Binder mutations at a helical site on bacterial transaldolase

The target is a bacterial transaldolase, an enzyme of the pentose phosphate pathway. Its site is a mostly helical surface, faced by two helices of a 76-residue minibinder.

Target sequence: MSDRLKALADAGVSIWLDDLSRERIETGNLAAVVAEKSVTGVTTNPTIFQGAIANGERYDAQVRELVAAGKDVDEVIFALTTQDVRNACDILAPVAASTKYDGRVSIEVEPGLANDTEGTIASARALWAEVDRSNALIKIPATLEGLPAITAVIAEGISVNVTLIFSLERYQAVMDAYLTGLEQAREAGLDLSKINSVASFFVSRVDSEVDKRLEKIGSDEALALRGKAAVANARVAYGAFEEVFSSDRWKQLESAGANPQRALWASTGVKNPDYSDTMYVIDLVVADTVNTMPEKTMDAVADHGEVKGDQVSGTYADAQGVLDAVAAVGVDWAEVMTLLEDEGVSKFQDSWKDLVASVQSQMDKAAQ

Starting binder sequence: NAAEEADKARFLDDAWSGVFRLIMERKARGGNGGLFTPDVRAFAEYFVALYAPFVEDAFTPESQRDYRALAAELAR

A model of the two together, with the target as the first chain:
């Protein structure tokens, strides 16, 4: 019984779980979370799979089979992760069948390809084909090189979760890449209604970086702005979403059957213990959005999250005022956003290296 | 419309086949002499209940047979 999570869903927020493991699938935990916590989707990333596989006895039998078949570490990782995502897609398929945009499971292209357009396209094609479920989303980082890859794979009918979006400028480019891909898919004669996308806009990391800079500045005005940047940035982003997805360009695609690229609030766990542990969920409630949560954040919302209805619509001028005040006290937004993107890519690349080392170790044990 | 309903039926039938295979694999590996362990039974019962409305109109004959055999075993 989670009346608060149901209230969140009733306010129009799609609740997705930011975790996956073979354990969740095989114990029935994933199915229970869908049934009992109003969960309608799942996101993954290299850090999630590293954590799931490093100590996961449930992968041992498949690793042994793949080693016996002569597979290398990259092929083993590919098989393990796509198997989990495929099974999760099947668990969520009834949600996908009974809702217009939910019931989806994300899997990310390997992060070493983040600045390689052609490699990203090839990886997205391979993942899409191997998962082989229409409710999958291939996650692609919103790097400059990722933008043409997003367009290309959308144009081929591959559904995409665009990840690591921090800046409003990049978010505009992400939406443009999506609409361009849909226009190309339409010209190619594809059924646009089968193409889905979300834009994963990162929240808590913006506050972590901006707060650090505000504390270094140290004036009364700077210190009063701590904890405000991330929510303000996301509120302005939603305003941009409304403008693009009410435009004449969008209306042409919508009439042809296209699905909107919903905003997804990612990085919604609160990292600063002085802040409310539900703020990046509760303060961003608005209809037709996704919030992907670590289980601890989801449980905090269930326990004490107070859903107050829409906290985003019409807030855009006030939110821009917060961003302007942050700049006025000396925070360089361009520098912040470049750093956050670089660190986001680097963190997943590091997690991927750890994943490779863990899987290689498990393969070595299976060969002995 | 009829085309959309057929697409939905095929999607659900494919997903059921995947879940059914997962159920039967878990049952076989459960180490209880081919019987359901309590955790695998709960998993199976959830999906049997969830797919019940679709069996007659969305499933292929093979999926209907698999569903009905599983549901009958769980009822024992």
């Amino acid at each position: 019984m989670s009346d608060r999570l149901k209230a969140l869903a009733d306010a129009g927020v799609s609740i997705w779980l930011d975790d996956l493991s073979r354990e969740r699938i095989e114990t029935g935990n994933l199915a229970a979370v869908v049934a009992e916590k109003s969960v309608t989707g799942v996101t993954t990333n290299p850090t999630i799979f590293q954590g799931a596989i490093a100590n996961g006895e449930r992968y041992d039998a498949q690793v042994r089979e793949l080693v016996a078949a002569g597979k290398d570490v990259d092929e083993v990782i590919f098989a393990l992760t796509t198997q989990d995502v495929r099974n999760a897609c099947d668990i969520l398929a009834p949600v996908a069948a009974s809702t217009k945009y939910d019931g989806r499971v994300s899997i990310e292209v390997e992060p070493g390809l983040a600045n390689d357009t052609e490699g990203t396209i090839a990886s997205a094609r391979a993942l899409w084909a191997e998962v082989d479920r229409s409710n999958a989303l291939i996650k692609i980082p919103a790097t400059l090189e990722g933008l043409p890859a997003i367009t290309a794979v959308i144009a081929e009918g591959i559904s995409v979760n665009v990840t690591l979006i921090f800046s409003l400028e990049r978010y505009q480019a992400v939406m443009d890449a999506y609409l361009t891909g849909l226009e190309q898919a339409r010209e190619a004669g594809l059924d646009l209604s089968k193409i889905n996308s979300v834009a994963s806009f990162f929240v808590s990391r913006v506050d972590s970086e901006v707060d650090k800079r505000l504390e270094k500045i140290g004036s009364d005005e700077a210190l009063a702005l701590r904890g405000k940047a991330a929510v303000a940035n996301a509120r302005v982003a939603y305003g941009a979403f409304e403008e693009v997805f009410s435009s004449d360009r969008w209306k042409q695609l919508e009439s042809a059957g296209a699905n909107p690229q919903r905003a997804l609030w990612a990085s919604t766990g609160v990292k600063n213990p002085d802040y409310s542990d539900t703020m990046y969920v509760i303060d961003l409630v608005v209809a037709d959005t996704v919030n992907t949560m670590p289980e601890k954040t989801m449980d905090a919302v269930a326990d004490h999250g107070e859903v107050k209805g829409d906290q985003v619509s019409g807030t855009y001028a006030d939110a821009q005022g917060v961003l302007d005040a942050v700049a006025a006290v000396g925070v360089d937004w361009a520098e912040v956003m470049t750093l956050l993107e670089d660190e986001g890519v680097s963190k997943f690349q590091d997690s991927w290296k750890d994943l490779v080392a863990s899987v290689q170790s498990q393969m070595d044990k299976a060969a002995q | 419309n009829a085309a959309e309903e057929a697409d939905k039926a095929r999607f659900l039938d494919d997903a059921w086949s995947g879940v059914f295979r997962l159920i039967m694999e878990r049952k076989a590996r459960g180490g209880n002499g081919g019987l359901f362990t309590p955790d695998v039974r709960a998993f199976a019962e959830y999906f049997v209940a969830l797919y019940a409305p679709f069996v007659e109109d969305a499933f292929t004959p093979e999926s209907q047979r698999d569903y009905r055999a599983l549901a009958a075993e769980l009822a024992r």

The site includes target residues I25 to E36 and N87 to S98. Each candidate mutates the parent, meaning the best binder so far. However plausible they seem, all structures and binding effects here are computed, not measured.

1. Problem: What does A42R+L50W, in helix 2, do to the starting binder? Solution: The pair is computed to be favorable and becomes the parent. R42 forms a salt bridge with target E36, where alanine had no lasting contact. W50 keeps leucine's contact with target P94 and adds A31, V34 and A35. Binder Y46 and Y51 also gain hydrogen bonds. Neither mutation can be credited alone.

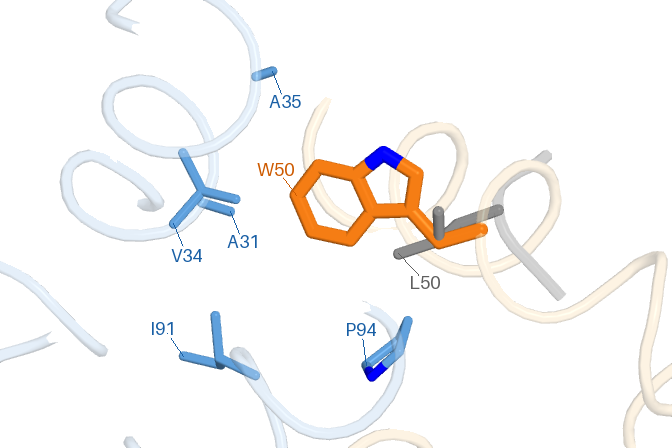
L50W is shown beside target A31, V34, A35 and P94, with the old side chain gray, the new one orange and target residues blue. Only one of the repeated predictions is pictured each time, with dashes for its possible hydrogen bonds; a bond that most other predictions lack is treated as absent in the text.

2. Problem: How does A15L+V19N fare in helix 1? Solution: It is predicted to be very harmful. Both original residues rest against target D90, and the mutant cannot be placed reliably. Added bulk at 15 or polarity at 19 could be responsible.

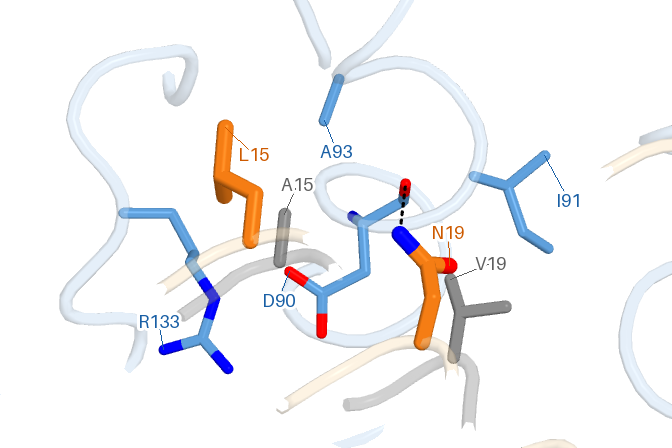
A15L+V19N is shown with target D90, I91, A93 and R133.

3. Problem: What follows from D14W in helix 1? Solution: Computed binding goes down sharply. Aspartate only grazes target D90 and R133, whereas tryptophan lies against D132 and R133. Binder R26, Y46 and W50 lose contacts, suggesting that accommodating the ring disturbs the wider interface.

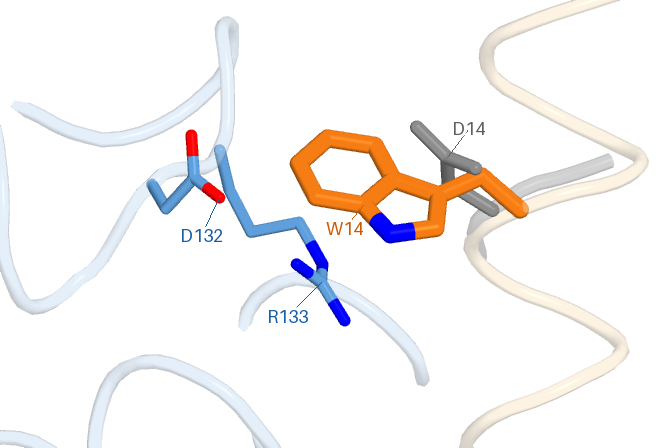
D14W appears beside target D132 and R133.

4. Problem: How does R26H+Y51F, spanning both helices, compare with the parent? Solution: It is expected to hurt. R26 and Y51 hydrogen-bond to the target backbone at E26 and D90, respectively. The shorter histidine hardly reaches E26, while phenylalanine lacks the bonding hydroxyl and also loses contact with target P94. Either loss could matter.

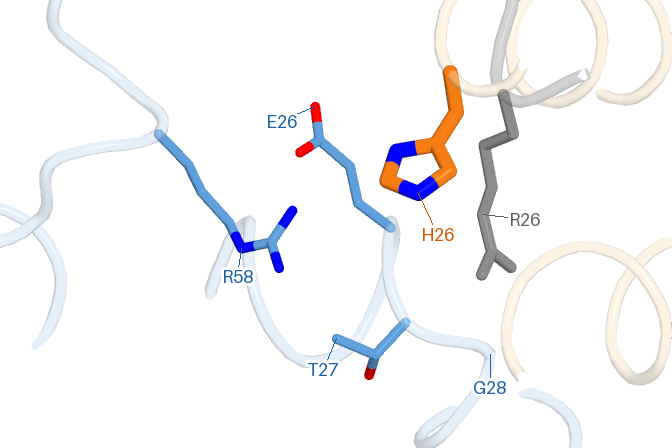
R26H is drawn with target E26, T27, G28 and R58.

5. Problem: What is the effect of Y51R alone? Solution: The predicted effect is strongly negative. Arginine makes no persistent contact, giving up tyrosine's hydrogen bond to target D90 and its packing against P94. A rigid ring with a hydroxyl tip appears to suit this spot better than a flexible, charged chain.

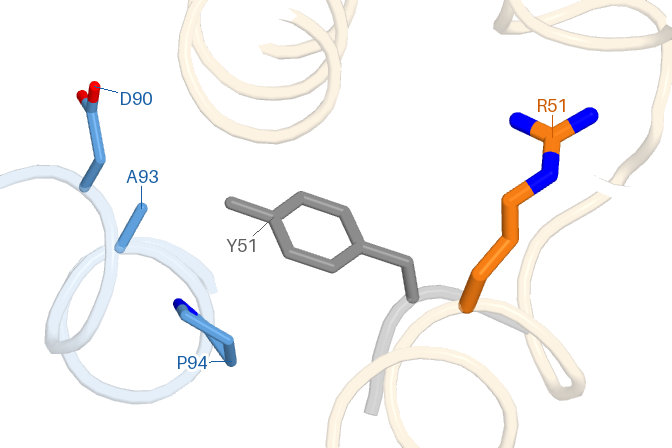
Y51R is shown near target D90, A93 and P94.

6. Problem: What happens with F47S in helix 2? Solution: Computed binding goes up, and this candidate becomes the parent. Phenylalanine touches target A31 and I91, while serine has no stable partner, so local contacts do not explain the gain. Elsewhere, binder R26 and D39 gain salt bridges to target E26 and R58, respectively. Removing the ring may let the helices settle differently.

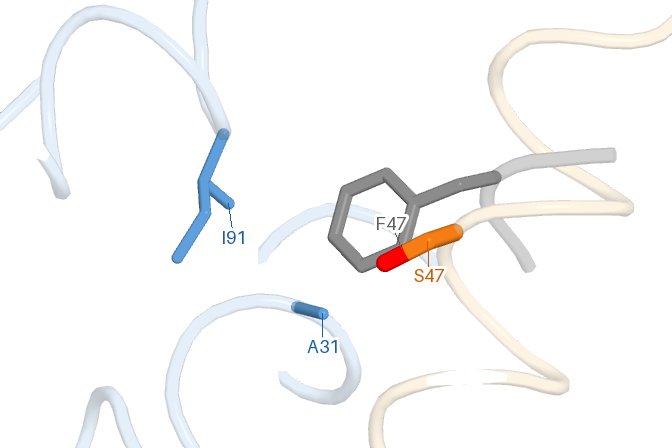
F47S appears with target A31 and I91.

7. Problem: Does D7K+Y46N change the prediction? Solution: It is computed to be highly unfavorable. In helix 1, a salt bridge to target K194 gives way to neighboring positive charges. In helix 2, asparagine only brushes target A31 and A32, where tyrosine covers those residues and A35 and hydrogen-bonds to E36. Repulsion and lost packing may both contribute.

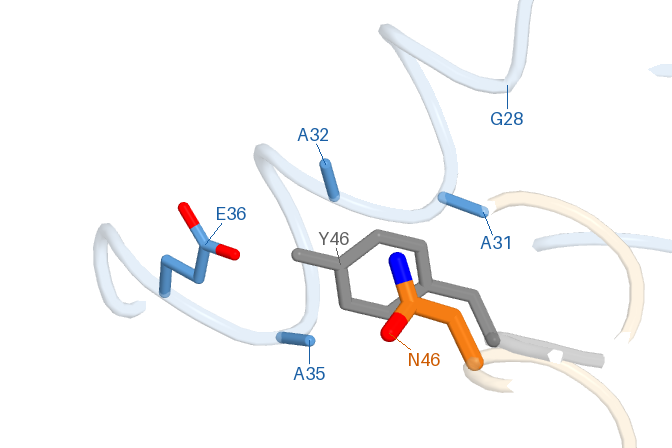
Y46N is drawn beside target A31, A32, A35 and E36.

8. Problem: How does V19K fare in helix 1? Solution: It is expected to hurt badly. Valine sits against target D90 and I91, and the lysine variant yields no trustworthy binding arrangement. Burying a long, charged chain may cost more than the nearby aspartate can repay.

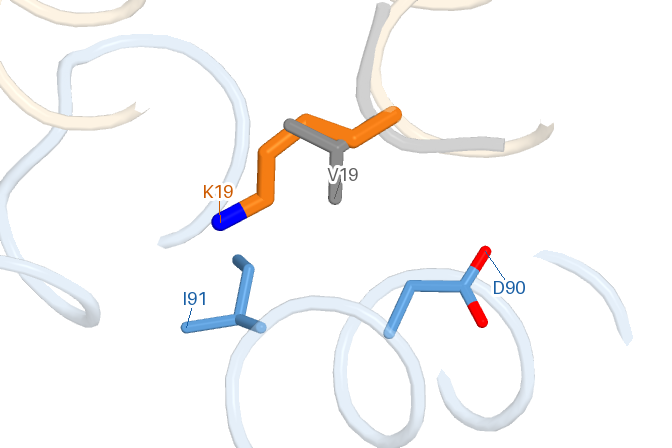
V19K is shown with target D90 and I91.

9. Problem: What about V19H? Solution: This mutation is predicted to be very harmful. Histidine still touches target D90 and I91, but binder Y46 and W50 lose packing against target E36 and V95, respectively. The larger, more polar ring may shift the binder.

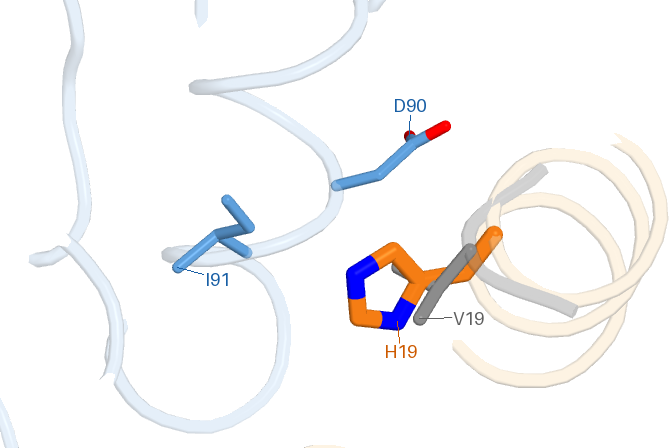
V19H appears beside target D90 and I91.

10. Problem: What does G18R do in helix 1? Solution: It is predicted to be harmless but brings no gain, so the parent stays. Glycine scarcely meets target D90, whereas arginine forms a salt bridge with it. That benefit may be offset by the nearby positive charge of target R133 and the loss of binder D7's bridge to target K194.

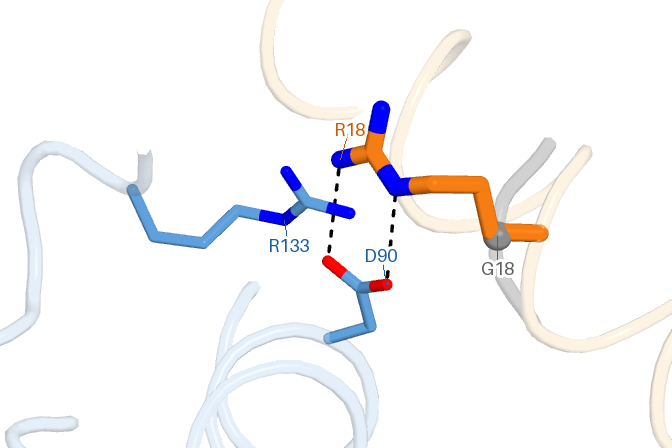
G18R is drawn with target D90 and R133.

11. Problem: How does K8Y+Y46S compare with the parent? Solution: Computed binding goes down steeply. In helix 1, Y8 still touches target A97 but lacks lysine's hydrogen bond to its backbone. S46 loses target A35 and E36 and only skims A31 and A32. As in candidate 7, a small polar residue at 46 is suspect, but its effect is not isolated.

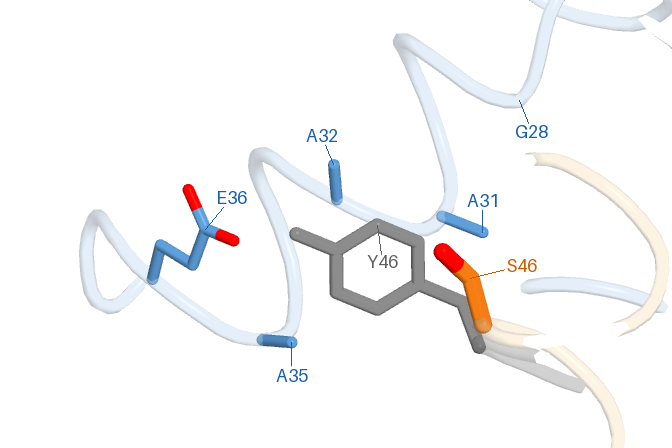
Y46S is shown near target A31, A32, A35 and E36.

12. Problem: What results from V19Y? Solution: The predicted effect is strongly negative. Tyrosine keeps target I91 but loses D90. Binder R26 and D39 lose their salt bridges, although binder R29 gains one with target E26. Together, the variants at 19 suggest a preference for a compact, nonpolar side chain.

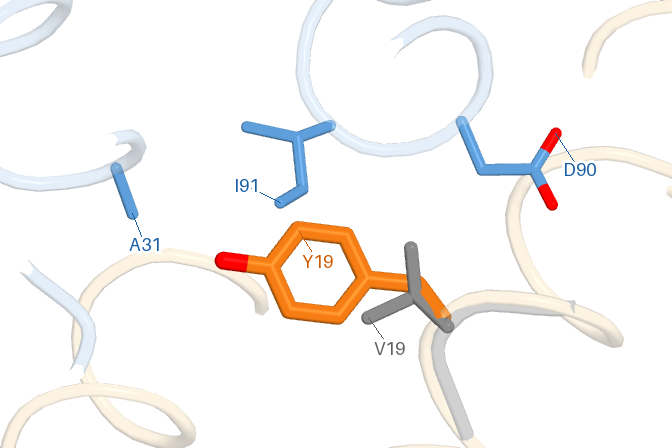
V19Y appears with target A31, D90 and I91.

13. Problem: What happens when W50L restores the starting residue? Solution: It is predicted to be helpful and is carried forward. Leucine keeps target V34, A35 and P94 and trades V95 for A31, while binder F54 gains contact with target A97. The smaller side chain seems to fit this nonpolar patch better, at least with S47 present.

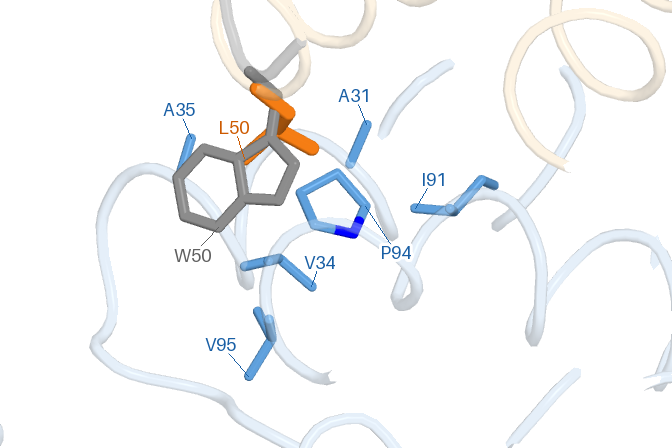
W50L is drawn among target A31, V34, A35, P94 and V95.

14. Problem: How does F43L+Y46L fare in helix 2? Solution: Computed binding is about unchanged, and the parent stays. L43 keeps target G28 but loses I91. L46 holds target A31 and A32 but loses A35 and E36. Nonpolar packing at 46 may therefore matter more than tyrosine's hydrogen bond.

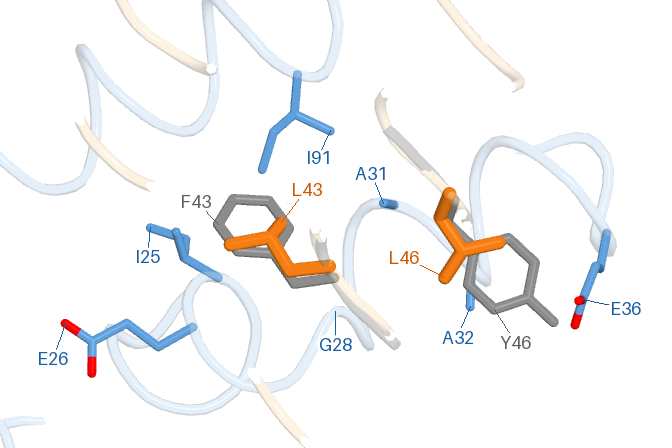
F43L+Y46L is shown with target G28, A31, A32, E36 and I91.

15. Problem: What does D39S do in helix 2? Solution: The predicted effect is neutral, and the mutation is not kept. Serine retains contact with target T27 but loses the salt bridge to R58, while binder F43 gains contact with target E26. That bridge appears dispensable.

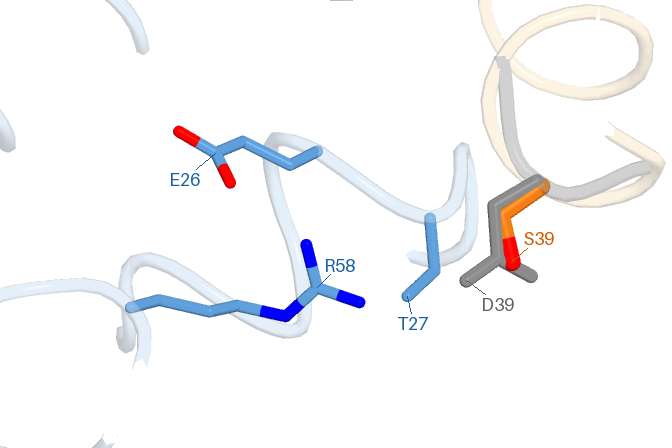
D39S appears beside target E26, T27 and R58.

16. Problem: What is the effect of F43L by itself? Solution: It is predicted to be harmless, without displacing the parent. Leucine again keeps target G28 and loses I91, suggesting that this position does not require an aromatic ring.

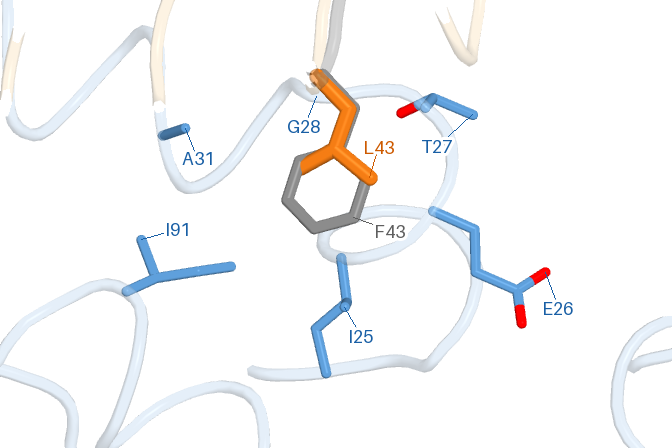
F43L is drawn near target E26, G28, A31 and I91.

The best design overall is candidate 13, which differs from the start by A42R+F47S. It is predicted to bind far better than the start, and its interface is modelled with confidence.

Final binder sequence: NAAEEADKARFLDDAWSGVFRLIMERKARGGNGGLFTPDVRRFAEYSVALYAPFVEDAFTPESQRDYRALAAELAR

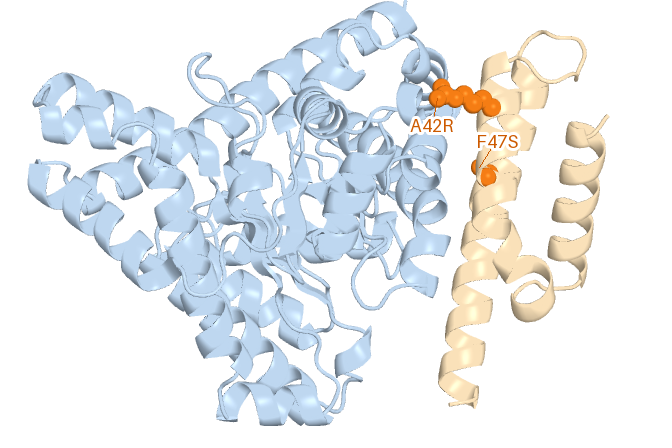
The whole final complex shows the target in pale blue, the binder in pale orange and the A42R+F47S side chains as orange spheres.

On binder helix 1, the predictions favor compact, nonpolar V19 against target D90 and I91, with small A15 alongside. Nonpolar F11 and L12 cover the target's alanines, though neither is varied. Around them, charged D7, K8 and R26 meet target K194, the A97 backbone and E26, respectively.

On helix 2, they favor leucine at 50 and tyrosine at 51 around target P94, tyrosine or leucine at 46, phenylalanine or leucine at 43, and serine over phenylalanine at 47. R42 is retained, but ends up against target G28 without its earlier salt bridge. The predictions argue against large or polar residues at 19, tryptophan at 14 and arginine at 51. Less certainly, because the evidence comes from paired mutations, they also disfavor small polar residues at 46 and a positive charge facing target K194.